The target was a DUF4440 domain-containing protein from Microbacterium, possibly represented here by a single domain.

Target sequence: MTPADLIERHVEAVLARIRADAQLSDDVFEGDVTGDPERYVNVWHDTGFFEPRSILGEHQDVDITFTIHSVGDNRWQATWVDGRVLAALNDVVLEVPGRRCWKLQPAGSQPVQKDDDVQPVKFFAVRRFVLHSTPKETP

The starting design was a 75-residue minibinder: DRDEREALRLFRRVQRRFDEFLFRGRTLRTINRFFRAFQEFERFYLNSSDPFVRRLFRRAYRLFRRADYDFYYER

Co-folded model of the target and the binder:
């Protein structure tokens, strides 16, 4: 298992959690948005910067920051999408095989903003969570 | 070194997308293109033990922190 593959397992768990909401399920994307959805969620992630010794010292301990765009055709719709994302992720401990995940920690949000670089115009909200994960102890 | 050439290619893409974000408008399109380039380099960085790759990624990470602050907090 490469470090990048380990990170992707956590990303997949976050995506699956949001996709469990039947109102969003087909409109949750990882980075690249496909089609031309009216409303959607787009999930970005990053793991920050690690010095080699820090990575080895915490051997496969990870902190992943998720930046989530909640997008719609008007302010109300973007707000609605964001509210469902919050409901899906707030106070959640994700299930990732072989991992001990801590409760997702809110890491900020931004009010709905207009993006008029696209036609039709889109509105978006931004919400962040940090996921801390460590290896499970052996039984 | 093949890994070092790839890191340079990925870093130059991060720089280009960062410049687009700064100078062509701070929008969903430009931030997403920047985040995509950054994420591709991050994936490569996570799988590398080469000190040159890590040093170059540190520079990319500083650009990421700037873009993140400018898009979400200085708008």

The site on the target spanned a strand surface including W44, H69, F124 and R128, the loop from T47 to P52, and the N-terminal region around A4. The binder met it mainly with its second and third helices. All structures and effects below were computed, not measured.

## Variant 1: R54A+R75F

Binder R54, in helix 3, grazed the target's F49 loop, while terminal R75 hydrogen-bonded to target Q113. Relative to the starting design, predicted affinity was lowered, and the pair was dropped. Neither replacement held a steady contact. Losing the hydrogen bond or the positive charges may have mattered.

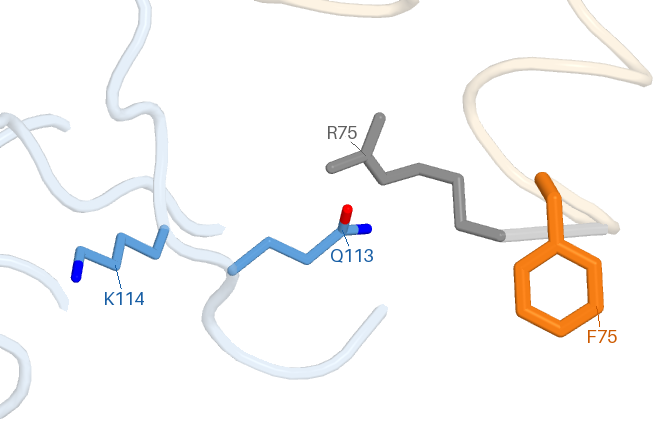
R75F near target Q113 and K114, with the old side chain gray, the new one orange and target residues blue. Throughout, dashed lines are the polar contacts of just the one model drawn; the text follows the consensus of the predictions, so the two can differ.

## Variant 2: T27S+F57M

Binder loop residue T27 rested against target D117, and F57, in helix 3, against target F49. Predicted binding improved, making this the running best. Both replacements kept their partners, while binder E42 gained packing with target T47 and binder R43 lost its salt bridge to target D5. Smaller or more flexible side chains may have eased the fit.

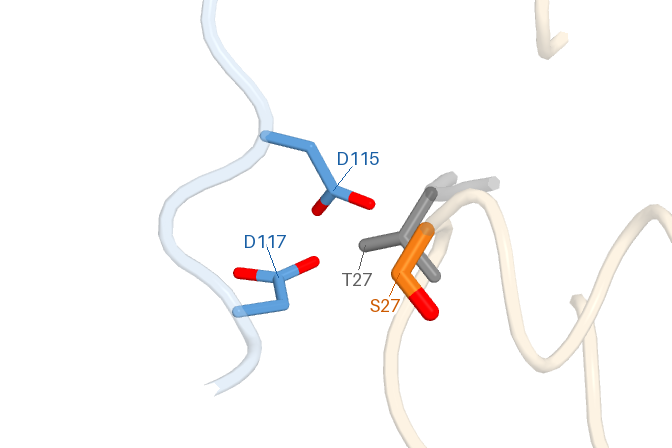
T27S beside target D115 and D117.

## Variant 3: F35V+Y45I

In helix 2, F35 lay against target W44, while Y45 touched target F49 and P52 and hydrogen-bonded to the F50 backbone. The pair was strongly affinity-reducing in the prediction and was discarded. No reliable pose emerged. Short, beta-branched residues may have reached poorly or weakened the helix.

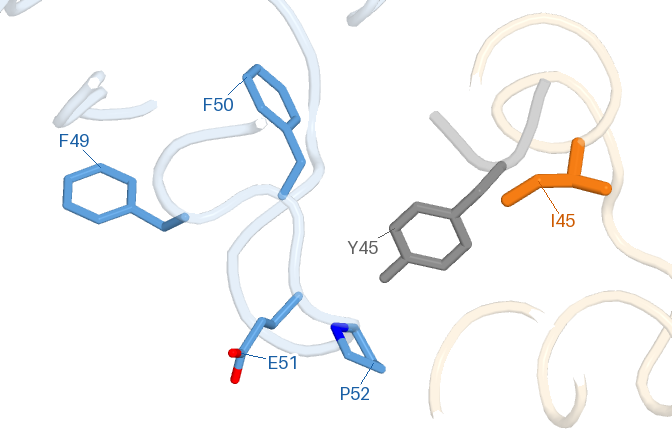
Y45I with target F49, F50, E51 and P52.

## Variant 4: F35L

This edit changed only the binder ring lying against target W44. Taken on its own, it appeared to favor binding in the model and joined the running best. Leucine kept the contact, so an aromatic ring was unnecessary. Its compact, helix-friendly side chain may have fitted the tryptophan better.

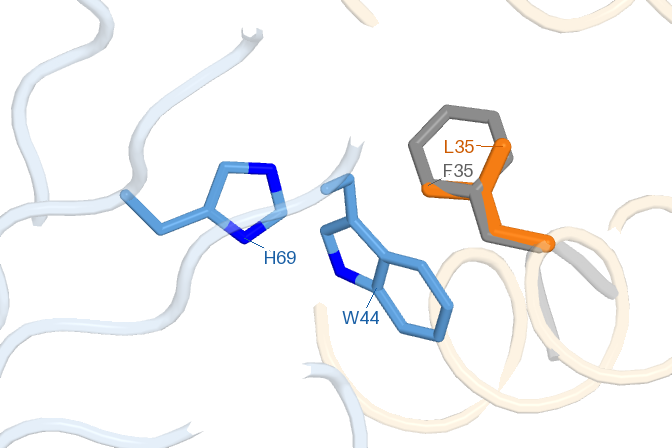
F35L with target W44 and H69.

## Variant 5: R58A

Binder R58, in helix 3, leaned on target F49. Predicted affinity was neither raised nor lowered, and arginine stayed. Alanine still touched F49, suggesting that the long, charged side chain added little.

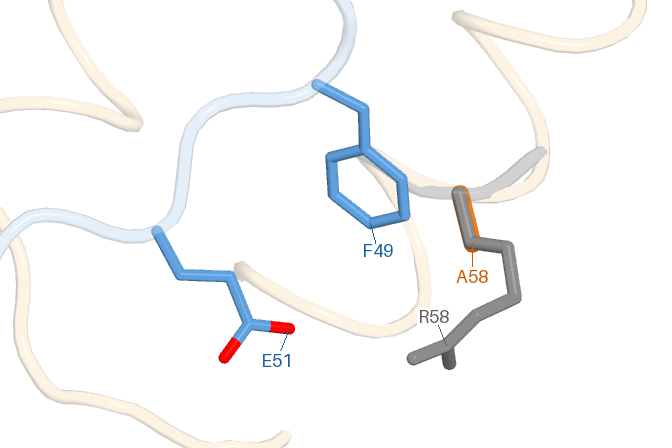
R58A near target F49 and E51.

## Variant 6: F38Y+N47D

In helix 2, F38 brushed target D46, and N47 hydrogen-bonded to target T2 and the A4 backbone. Modelled binding improved, and both edits were carried forward. Y38 remained marginal, while D47 kept the hydrogen bonds and added packing against A4. Aspartate suits the exposed backbone amides at the start of a helix, a plausible though unisolated explanation.

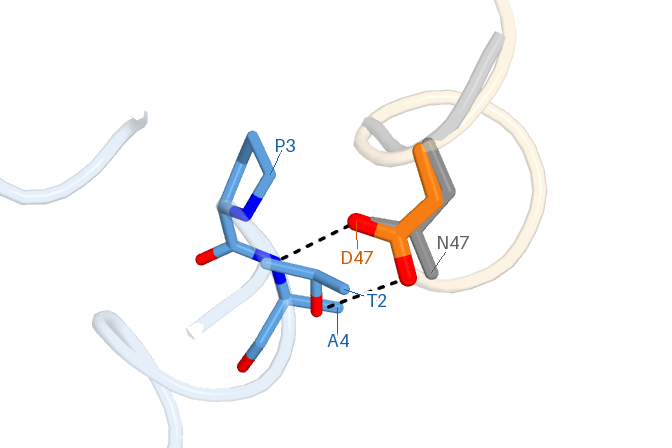
N47D with target T2, P3 and A4.

## Variant 7: S27E+L46F

Binder S27 touched target D117, and L46, in helix 2, sat against target A4. This variant sharply reduced predicted affinity and was rejected. E27 still met D117, bringing like charges together. F46 left A4 for target P3, T47 and I55, and binder Q39 lost its hydrogen bond to the target H45 backbone. Repulsion, crowding or both could have been responsible.

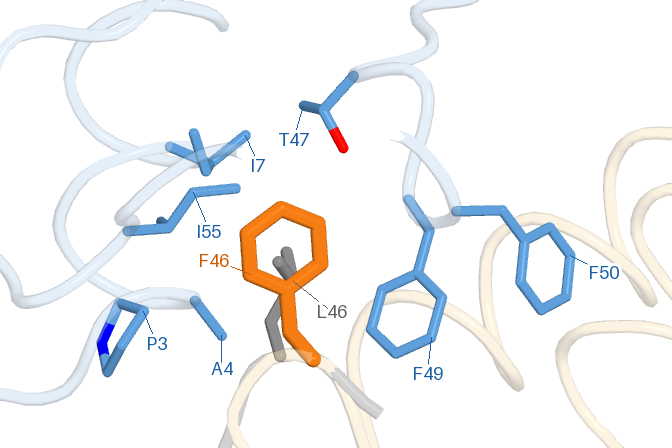
L46F among target P3, A4, I7, T47, F49, F50 and I55.

## Variant 8: N32D+E42Y

In helix 2, N32 hydrogen-bonded to target W44, while E42 touched target D46 and hydrogen-bonded to T47's side chain and backbone. Together the edits appeared to disfavor binding in the model and were not kept. D32 preserved its contacts. Y42 still bonded to T47, but lost D46 and moved its backbone bond to target G48, perhaps because the ring fitted this loop poorly.

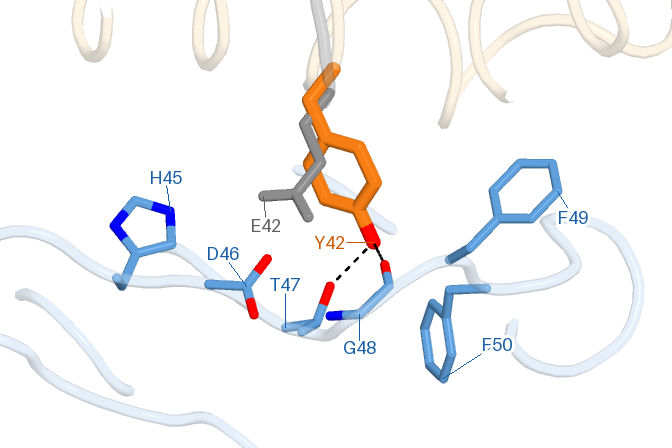
E42Y along target H45 to F50.

## Variant 9: L46F+Y72F

Binder L46 rested on target A4, while Y72, in helix 3, touched target T67, H69 and V126 and hydrogen-bonded to H69 and Q110. Predicted affinity was greatly lowered, so the running best stood. Lacking a hydroxyl, F72 lost H69 and shifted toward target G108 and S109. F46 again reached target P3 and T47, and binder Q39 again lost its bond to the H45 backbone. That repetition cast suspicion on L46F without isolating it.

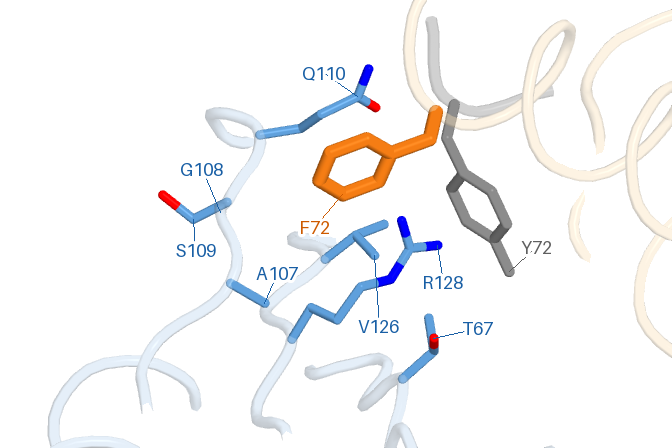
Y72F with target T67, A107 to Q110, V126 and R128.

## Variant 10: Q39S+D68S

Binder Q39, in helix 2, touched target W44 and hydrogen-bonded to H45, while D68, in helix 3, formed a salt bridge with target R128. Predicted binding deteriorated severely, and the pair was dropped. The model found no dependable pose. Serine probably lacked the reach for the first role and had no charge for the second.

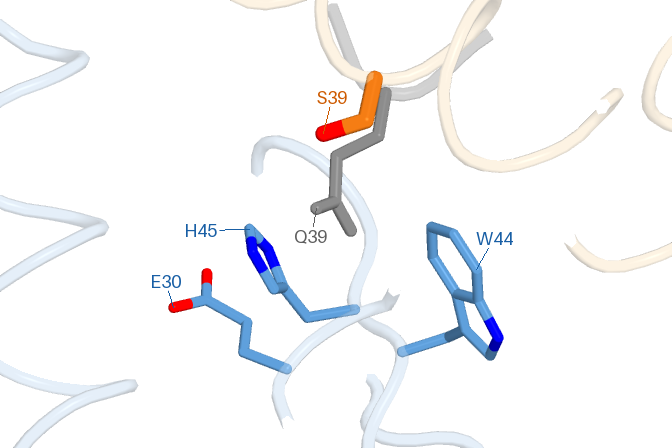
Q39S near target E30, W44 and H45.

## Variant 11: S27K+Y73W

Binder S27 lay against target D117, and Y73, in the C-terminal tail, touched and hydrogen-bonded to target R128. The variant was affinity-neutral in the prediction and was not adopted. K27 gained a salt bridge with target D116, whereas W73 only skimmed target Q110 and R128. The effects may have cancelled, or both may have been small.

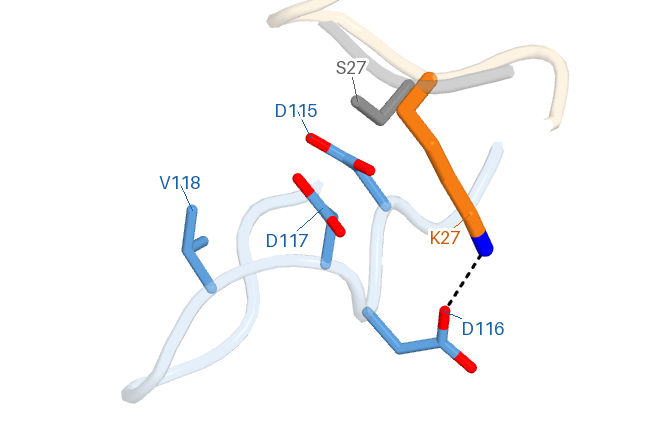
S27K beside target D115, D116, D117 and V118.

## Variant 12: Y73F

This edit removed the hydroxyl from the binder tyrosine bonded to target R128. Alone, it appeared binding-neutral in the model, and tyrosine stayed. F73 made only glancing contact with target Q110 and R128, suggesting that the original hydrogen bond was worth little.

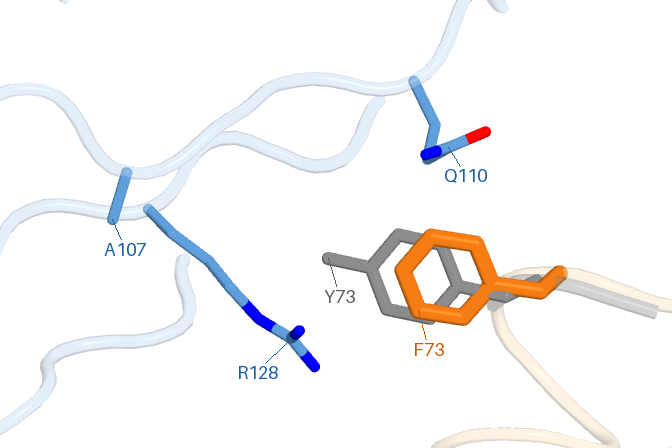
Y73F near target A107, Q110 and R128.

## Variant 13: R29K+I31Q

Early in helix 2, R29 grazed target D115 and I31 grazed target H69. Predicted affinity was greatly lowered, and neither edit was kept. K29 remained marginal and Q31 gained a hydrogen bond to H69, but the binder shifted, loosening contacts with target T2, A4 and H45. Losing isoleucine's hydrophobic bulk may have unsettled the binder despite the new bond.

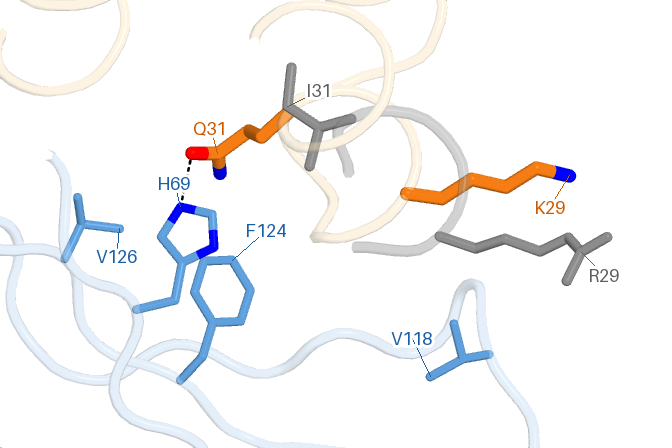
I31Q and R29K with target H69, V118, F124 and V126.

## Variant 14: R58Q

Binder R58, against target F49, became an uncharged polar residue. Modelled binding persisted essentially unchanged, as did the running best. Glutamine kept the contact, as alanine had, pointing to a tolerant position.

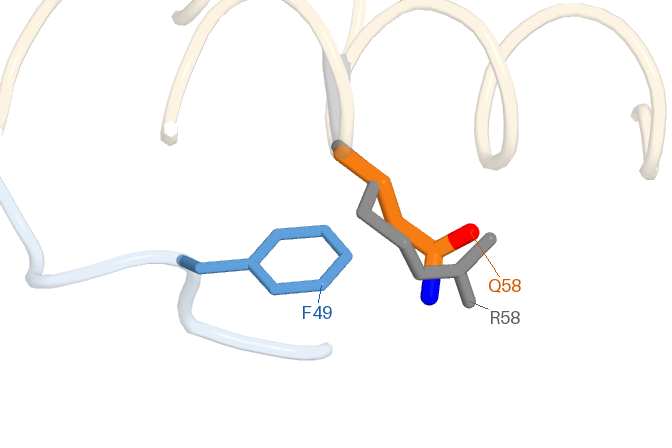
R58Q beside target F49.

## Variant 15: L28F+Y61F

Binder L28, in helix 2, nestled among target H69, V71, D115 and F124, while Y61, in helix 3, covered target G48 and F49. The pair reduced predicted affinity and was set aside. Both phenylalanines kept those neighbors, but the backbone hydrogen bond from position 28 to D115 disappeared. The larger ring there may have fitted less well.

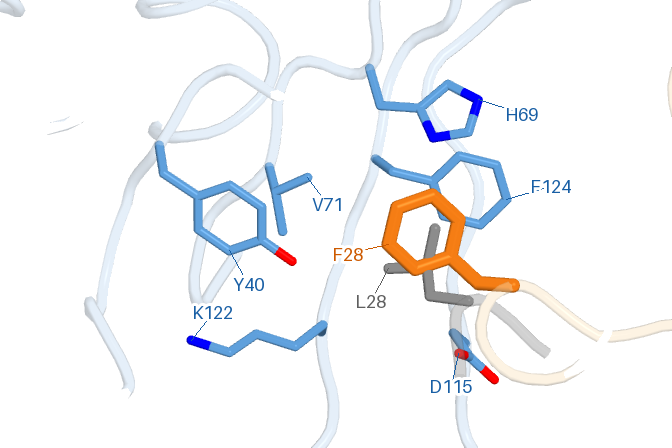
L28F among target Y40, H69, V71, D115, K122 and F124.

## Variant 16: D47W

Binder D47 hydrogen-bonded to target T2 and the A4 backbone. Taken alone, the edit appeared to disfavor binding in the model, so aspartate stayed. Tryptophan touched both residues but bonded to neither, suggesting that bulk could not replace a small hydrogen-bond acceptor.

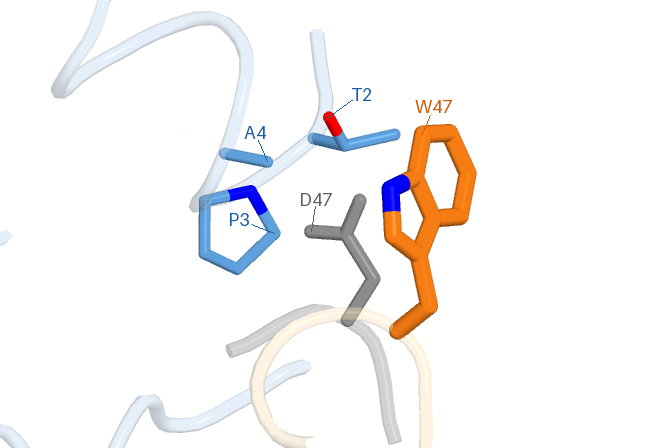
D47W with target T2, P3 and A4.

## Variant 17: L28H+M57W

Binder L28 filled the patch around target V71 and F124, and M57 touched target F49. Predicted affinity was greatly lowered, and the pair was rejected. No trustworthy pose remained to inspect. Histidine may have been too polar for the patch, or tryptophan too bulky beside F49.

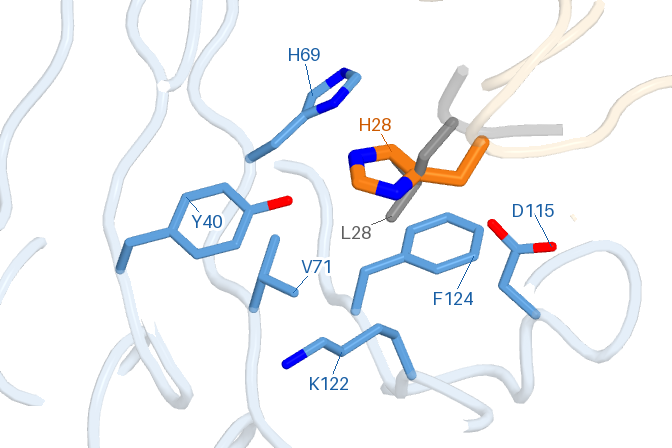
L28H among target Y40, H69, V71, D115, K122 and F124.

## What the predictions favored

The overall best, from variant 6, carried T27S+F35L+F38Y+N47D+F57M. It had a confidently modelled interface and far better predicted binding than the start.

Final sequence: DRDEREALRLFRRVQRRFDEFLFRGRSLRTINRFLRAYQEFERFYLDSSDPFVRRLMRRAYRLFRRADYDFYYER

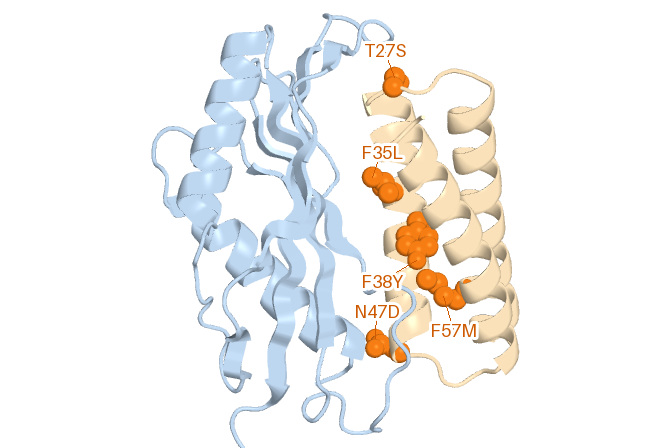
The final complex, with the target pale blue, the binder pale orange and side chains differing from the start as orange spheres.

The predictions favored moderately sized hydrophobic side chains on the binder: L28 against target V71 and F124, L35 against W44, L46 against A4, and M57 beside F49. They also favored retaining polar partners: binder Q39 for target H45, E42 for T47, a small acceptor such as D47 for T2 and A4, D68 for R128, and tyrosines at 45 and 72 for the F50 backbone and H69. Only positions 35 and 47 among these were edited alone, so the other preferences were less certain.

Binder positions 58 and 73 tolerated the substitutions tried. The predictions argued against tryptophan at 47 and, more tentatively, against rings at 28, 42 or 46, an acid at 27, a polar residue at 31, and shortening the side chains that reached target H45, F50 and R128.